The surface this binder covers is an exposed stretch of β-strand and the helices on either side of it, on an alpha/beta fold hydrolase from Streptococcus uberis. The 75-residue minibinder pairs a strand with the target's and lays a helix along each flank.

Target sequence: MLFHTKSGHHIYYEVHGKGKAIVCFHGNGQSVSYFKPQLPLAAAFQLILIDTPGHGQSSPLKEKLTFAAIATEVKELLDSLDLEDYVLVGHSDGANLAVAFEMYIPKTSQECY

Starting binder: SLEEYKRQFREAREYNEKAMQDPNYVPLFVQSRSKSAPYAMDATALPKNISDEERTRIMLRQIRKVLKEDERRRQ

Backbone model:
């Protein structure tokens, strides 16, 4: 599926299964195909697999985006899916994206955990 | 508390950075996000030569760990 961002990019994503949403971020040079071996988890969860900008079937980039900019565009996608609760899973550089998501994307809960 | 959350987040960032520097490992970061509840997070490192099956097992374990901690914090 394709999502068109406000910046004019597009993000390719796949949704597998139903249940608690698990959003997976691949590493540098990877794509949604990296998570194919984890598809059996879709029996228990809703897997949302994302090609980040510059990767896979998402928009090619002339210039590298910061993790903050990537997180912002991914947030637009996730808002379009109307997710209430979800889990972010980041692998390799995808872990850095998940951290950027925490740093730059506002939370809805209180500051104290 | 806010300070405890900030400490946990900083420790996770440092762990991810250390794992990225190790040629034998890659980081795996798992974090819950909710509009209505406290977040839980976990940082770990995966061996680069890990099998697809073992990677799946570890991901499931970490997802369940974070969800269980998140649920406990909501009580």
């Amino acid at each position: 599926m394709l999502f068109h961002t406000k910046s004019g990019h597009h993000i390719y994503y796949e949704v597998h299964g139903k249940g608690k949403a698990i959003v997976c971020f691949h590493g540098n040079g990877q794509s949604v195909s990296y998570f194919k071996p984890q598809l059996p988890l879709a029996a228990a969860f809703q897997l949302i697999l994302i090609d980040t900008p510059g990767h896979g079937q998402s928009s090619p980039l002339k210039e590298k985006l910061t993790f903050a900019a990537i997180a912002t565009e991914v947030k637009e996608l996730l808002d379009s899916l109307d997710l209430e609760d979800y889990v972010l899973v980041g692998h390799s550089d995808g872990a850095n994206l998940a951290v950027a998501f925490e740093m730059y994307i506002p939370k809805t809960s209180q500051e104290c955990y | 508390s806010l300070e405890e959350y900030k400490r946990q987040f900083r420790e996770a960032r440092e762990y991810n950075e250390k794992a990225m520097q190790d040629p034998n490992y890659v980081p795996l970061f798992v974090q819950s996000r909710s509009k209505s509840a406290p977040y839980a997070m976990d940082a770990t490192a995966l061996p680069k030569n890990i099998s697809d099956e073992e990677r799946t097992r570890i991901m499931l374990r970490q997802i369940r760990k974070v969800l269980k901690e998140d649920e406990r914090r909501r009580q």

All structures and binding outcomes here are computed, not measured. Each mutant carries one or more swaps in the binder and is compared with the parent sequence, the best design so far.

Under T56S, the predicted affinity does not move. In the binder's second helix, serine keeps threonine's hydrogen bonds to the target's Q38 and P37 backbone but stops packing against Q38 and L41. The methyl group seems dispensable.

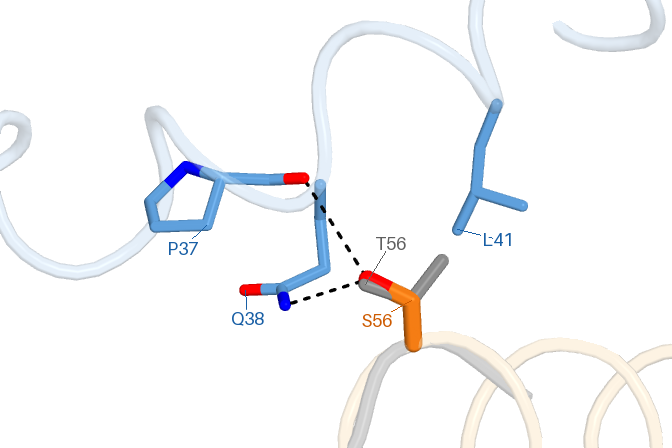
T56S beside the target's P37, Q38 and L41, with the old side chain gray, the new one orange and target residues blue. In every panel, a dashed line is a polar contact in that particular model; the text goes by what most predictions agree on, which may be fewer bonds.

If F29T is introduced into the binder's strand, predicted binding stays about the same. Threonine gives up the ring's contacts with the target's A98 and V99, keeping A95 and the backbone hydrogen bond to G90. The binder's Q31 now reaches A98, perhaps compensating.

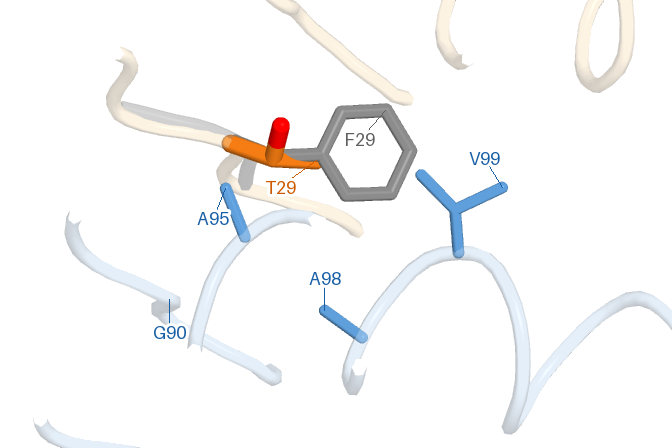
F29T with the target's G90, A95, A98 and V99.

Following R73D, the target is predicted to be bound as well as by the parent sequence. Neither residue at this second-helix position makes steady target contact, which probably explains why reversing the charge is tolerated.

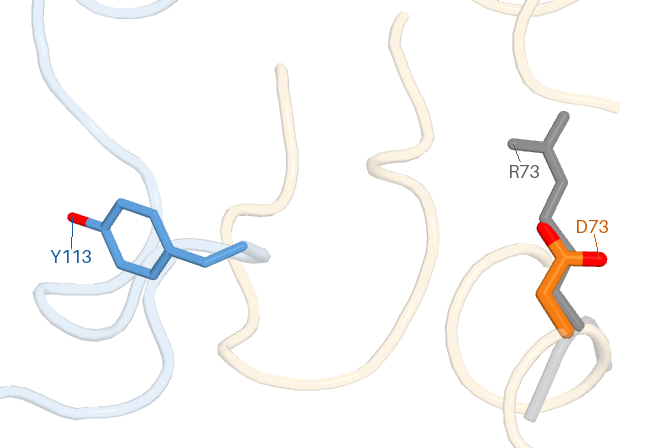
R73D with the target's Y113.

Following P27S, R55F and T56Y, this binder is expected to bind about as tightly as the parent sequence. In the strand, serine loses proline's packing but keeps its backbone bond to the target's S92. In the second helix, F55 extends arginine's packing from the target's Y34 to F35 and Q38, while Y56 lies against P40 and L41 and loses the bond to P37. Gains and losses may cancel.

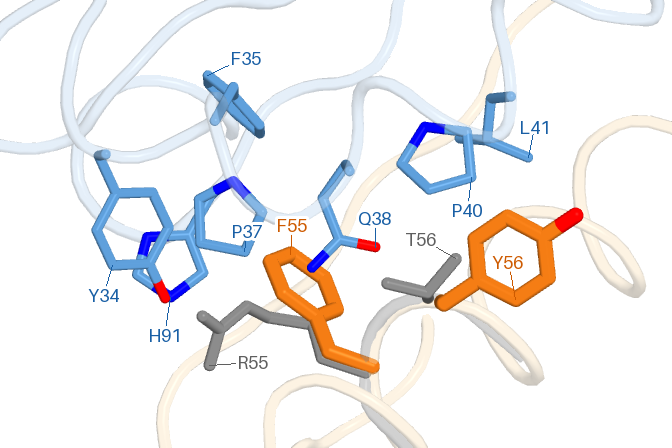
T56Y and R55F with target residues including Y34, F35, Q38, P40 and L41.

Under S36Q, L46M and L60I, the computed affinity holds level. Loop position 36 stays off the target, and position 46, in the binder's second strand, only grazes it. In the second helix, I60 keeps leucine's contact with the target's L41 and loses F45, at no evident cost.

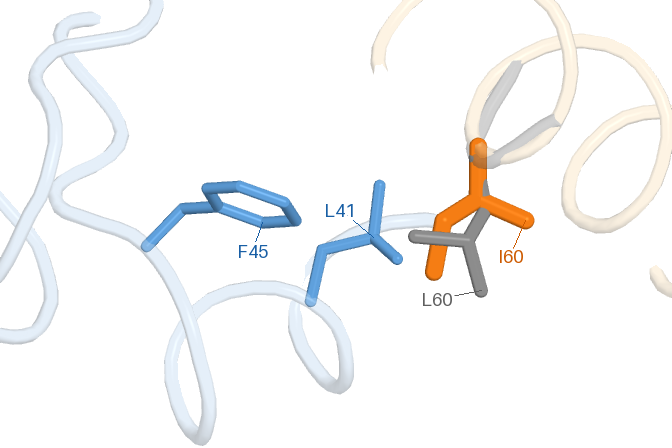
L60I with the target's L41 and F45.

If L28I, L46E and I63K are introduced, predicted binding weakens sharply, and the binder cannot be placed with confidence. Strand residues L28 and L46 merely brush the target, whereas I63, in the second helix, packs against the target's I22, F45 and V89. Burying a charge there is a plausible cause, though this mutant does not isolate it.

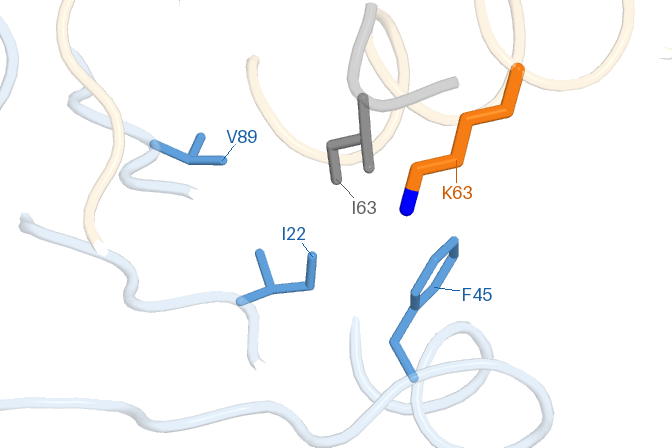
I63K laid onto the parent's pose, with the target's I22, F45 and V89.

Following L2T, R13I and F29S, the target should be bound about as well as before, by prediction. In the first helix, position 2 makes no steady contact and I13 takes over arginine's packing on the target's V99. Like threonine earlier, S29 keeps only the target's G90 and A95, again suggesting that strand pairing matters more here than the ring.

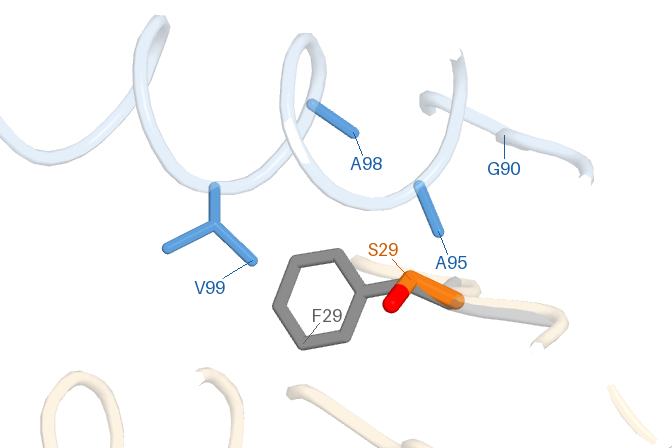
F29S with the target's G90, A95, A98 and V99.

Following I63R, this binder is predicted to bind far less tightly. No reliable binding arrangement remains, and this time one swap suffices. The target's hydrophobic I22, F45 and V89 suit isoleucine, but presumably offer a long, charged side chain nothing in return for shedding its water.

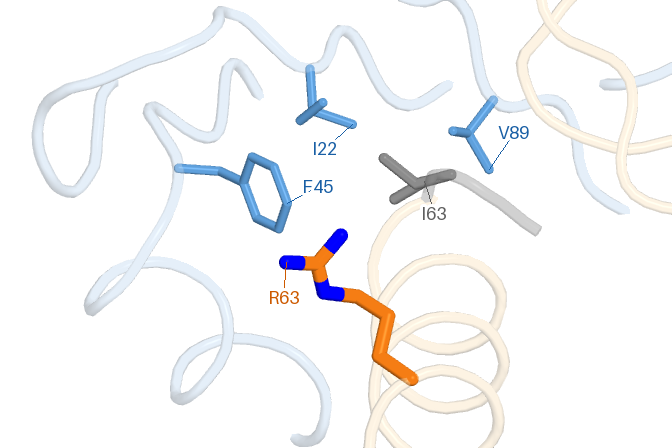
I63R laid onto the parent's pose, with the target's I22, F45 and V89.

Under V30Y, K35Y and P38F, the predicted affinity moves downward. Strand position 30 loses its packing on the target's V89, and in the following loop Y35 gives up lysine's packing on E84 and T108. The binder shifts, and its F38, where proline had no steady contact, takes up the target's V87, V89 and L88 backbone. The new rings may favor a different, poorer fit.

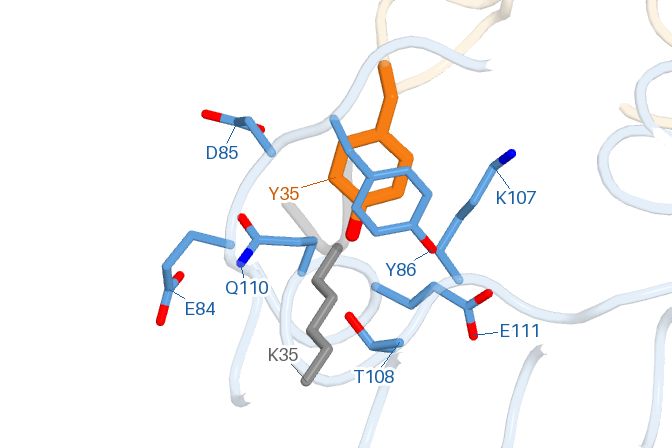
K35Y, with the old binder laid onto the new pose, near target residues including E84, Y86 and T108.

If R33H is introduced, binding is predicted to improve. At the strand's end, histidine keeps the backbone bond and packing with the target's Y86, but drops arginine's other contacts, including L88, F101 and a salt bridge to E102. The binder's R13 now pairs with E102, and its L2 and F9 reach the target's K107 and I105. The shorter side chain may let the first helix settle differently, although the contacts alone do not explain the gain. This mutant becomes the parent sequence.

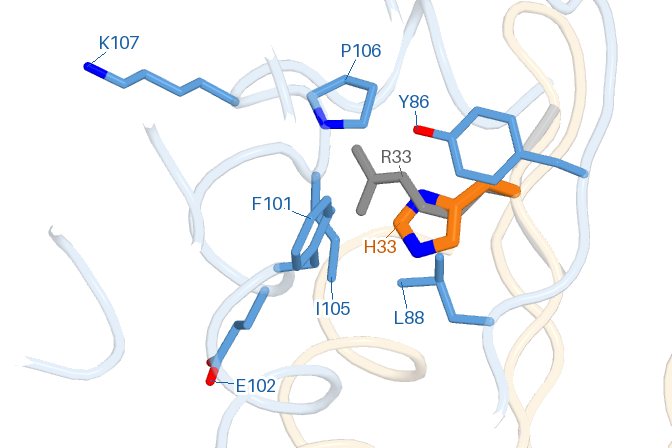
R33H with target residues including Y86, L88, F101, E102 and I105.

Following S34D, the target is expected to be bound worse than by the parent sequence. This loop serine hydrogen-bonds to the target's D85, whereas aspartate sets one negative charge beside another. Repulsion may explain why the binder shifts and its R13 loses the bridge to the target's E102.

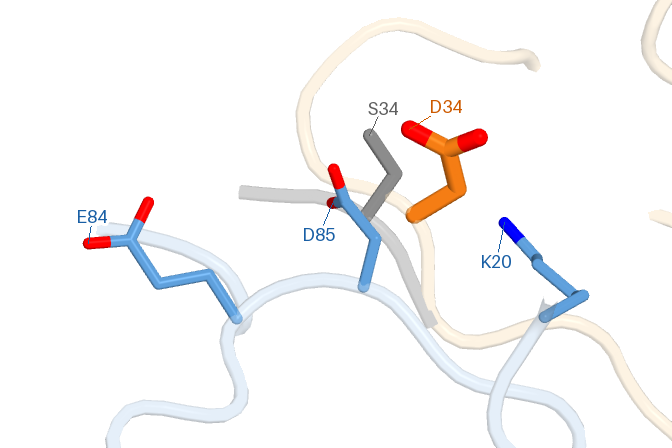
S34D with the target's K20, E84 and D85.

Following F9L, V26S and S34D, this binder is predicted to bind more tightly. In the first helix, L9 trades the target's V99 and I105 for M103 and keeps E102. In the strand, S26 stops packing on the target's S92 but adds a hydrogen bond to H91. D34 still sits near the target's D85, and since that swap is unfavorable alone, the gain probably comes from one or both of the others. All three pass into the new parent sequence.

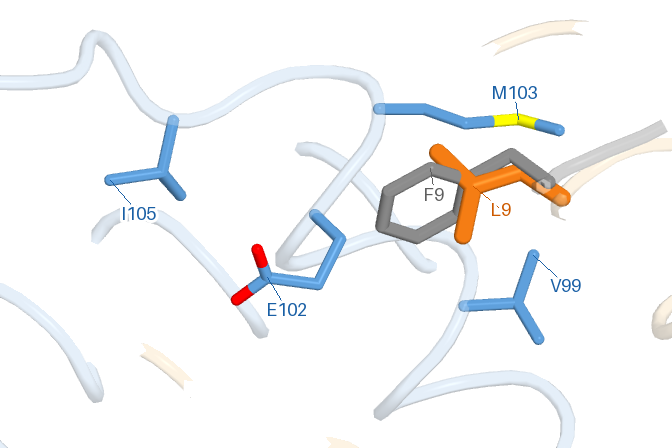
F9L with the target's V99, E102, M103 and I105.

Under A37Q, R55I and I63K, the computed affinity falls steeply, leaving no dependable placement. In the parent, loop residue A37 bonds through its backbone to the target's Y113, and R55 now hydrogen-bonds to Y34 and Q38, which an isoleucine side chain cannot do. Any of the swaps may contribute, but the charge at 63 is again the likeliest cause.

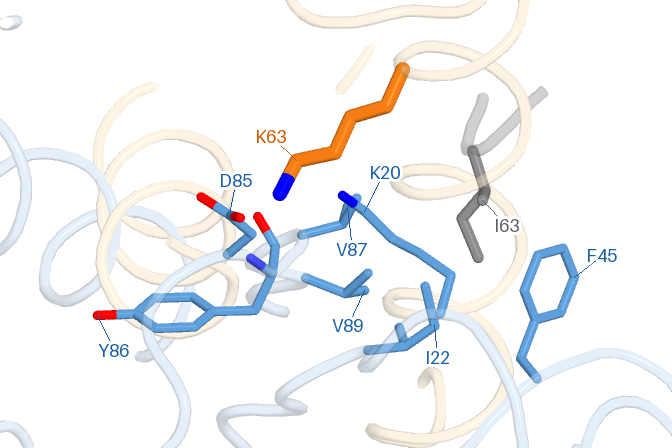
I63K laid onto the parent's pose, with target residues including I22, F45 and V89.

If H33K, S36E and L60R are introduced, predicted binding weakens greatly. The binder shifts, and K33 retains none of histidine's contacts with the target's Y86, E102 and K107. E36 stays off the target, while R60 keeps the target's L41 but loses F45. Since I60 also loses F45 harmlessly, the charge at 60 or the unpaired strand end is more suspect.

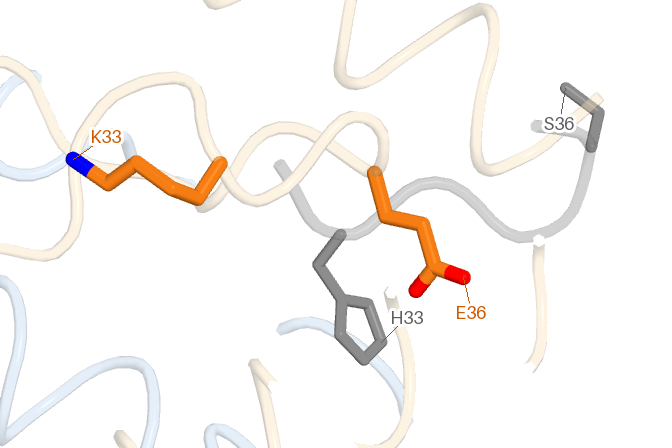
H33K and S36E, with the old binder laid onto the new pose and no target residue close enough to draw.

Following R10Q, R55Q and T56A, the target is predicted to be bound less well than by the parent sequence. Position 10, in the first helix, only skims the target's M103 either way. Q55 keeps just one of arginine's hydrogen bonds, to the target's Y34, and A56 loses threonine's bond to Q38 and packing on L41. Thinning these neighboring contacts together may account for the decline.

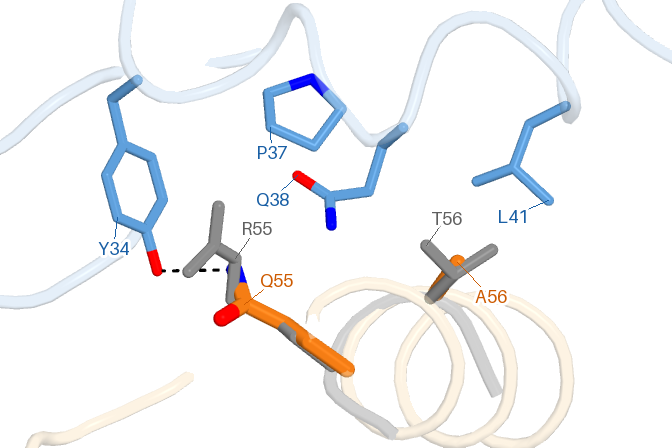
R55Q and T56A with the target's Y34, P37, Q38 and L41.

Following S32P, this binder is expected to bind much less tightly. Both residues make only glancing contact with the target's Y86 and V87, so direct contacts explain little. Proline lacks a backbone NH and fits β-strands poorly, so it may strain the binder's strand between the paired residues 31 and 33.

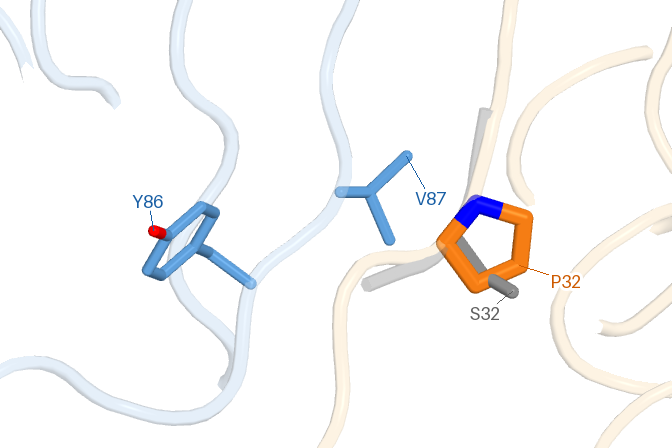
S32P with the target's Y86 and V87.

Under K35P, I58V and K65R, the predicted affinity is essentially unchanged, and the parent sequence stays. In the loop, proline replaces lysine's salt bridge to the target's E84 and backbone bond to D85 with packing on both. Second-helix positions 58 and 65 make no steady target contact before or after.

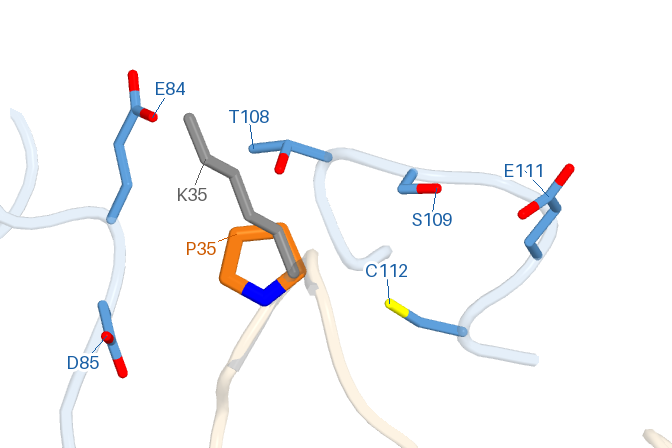
K35P with target residues including E84, D85 and T108.

The best design overall carries F9L, V26S, R33H and S34D. It is predicted to bind far better than the starting binder, with a confidently modelled interface.

Final binder: SLEEYKRQLREAREYNEKAMQDPNYSPLFVQSHDKSAPYAMDATALPKNISDEERTRIMLRQIRKVLKEDERRRQ

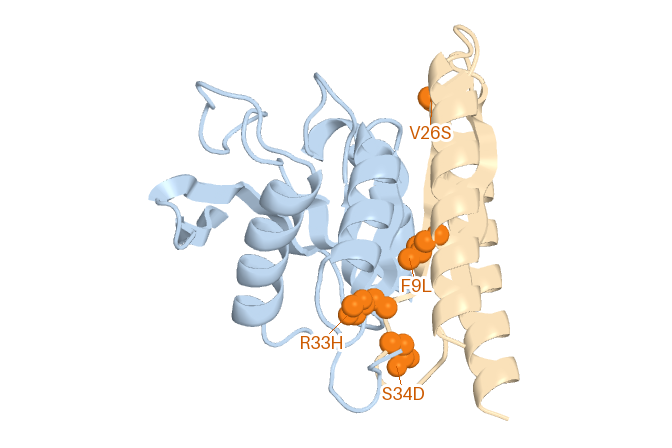
The final complex, with the target pale blue, the binder pale orange and the changed side chains as orange spheres.

For this target, the predictions favor a binder strand whose positions 27, 29, 31 and 33 pair by backbone with the target's S92, G90, L88 and Y86. Smaller side chains are tolerated at 29, and histidine is preferred to arginine at 33. They also favor a hydrophobic second-helix face, with I63 on the target's I22, F45 and V89, flanked by the binder's M59, L60 and L67. Positions 55 and 56 appear to need either hydrogen bonding or aromatic packing around the target's Y34, Q38 and L41. Leucine at 9 and serine at 26 are supported only in combination.

The predictions argue most clearly against positive charge at 63 and proline at 32, and more tentatively against K33 with R60, or rings at 30, 35 and 38 together. Aspartate at 34, beside the target's D85, is unfavorable on its own, even though the best design carries it.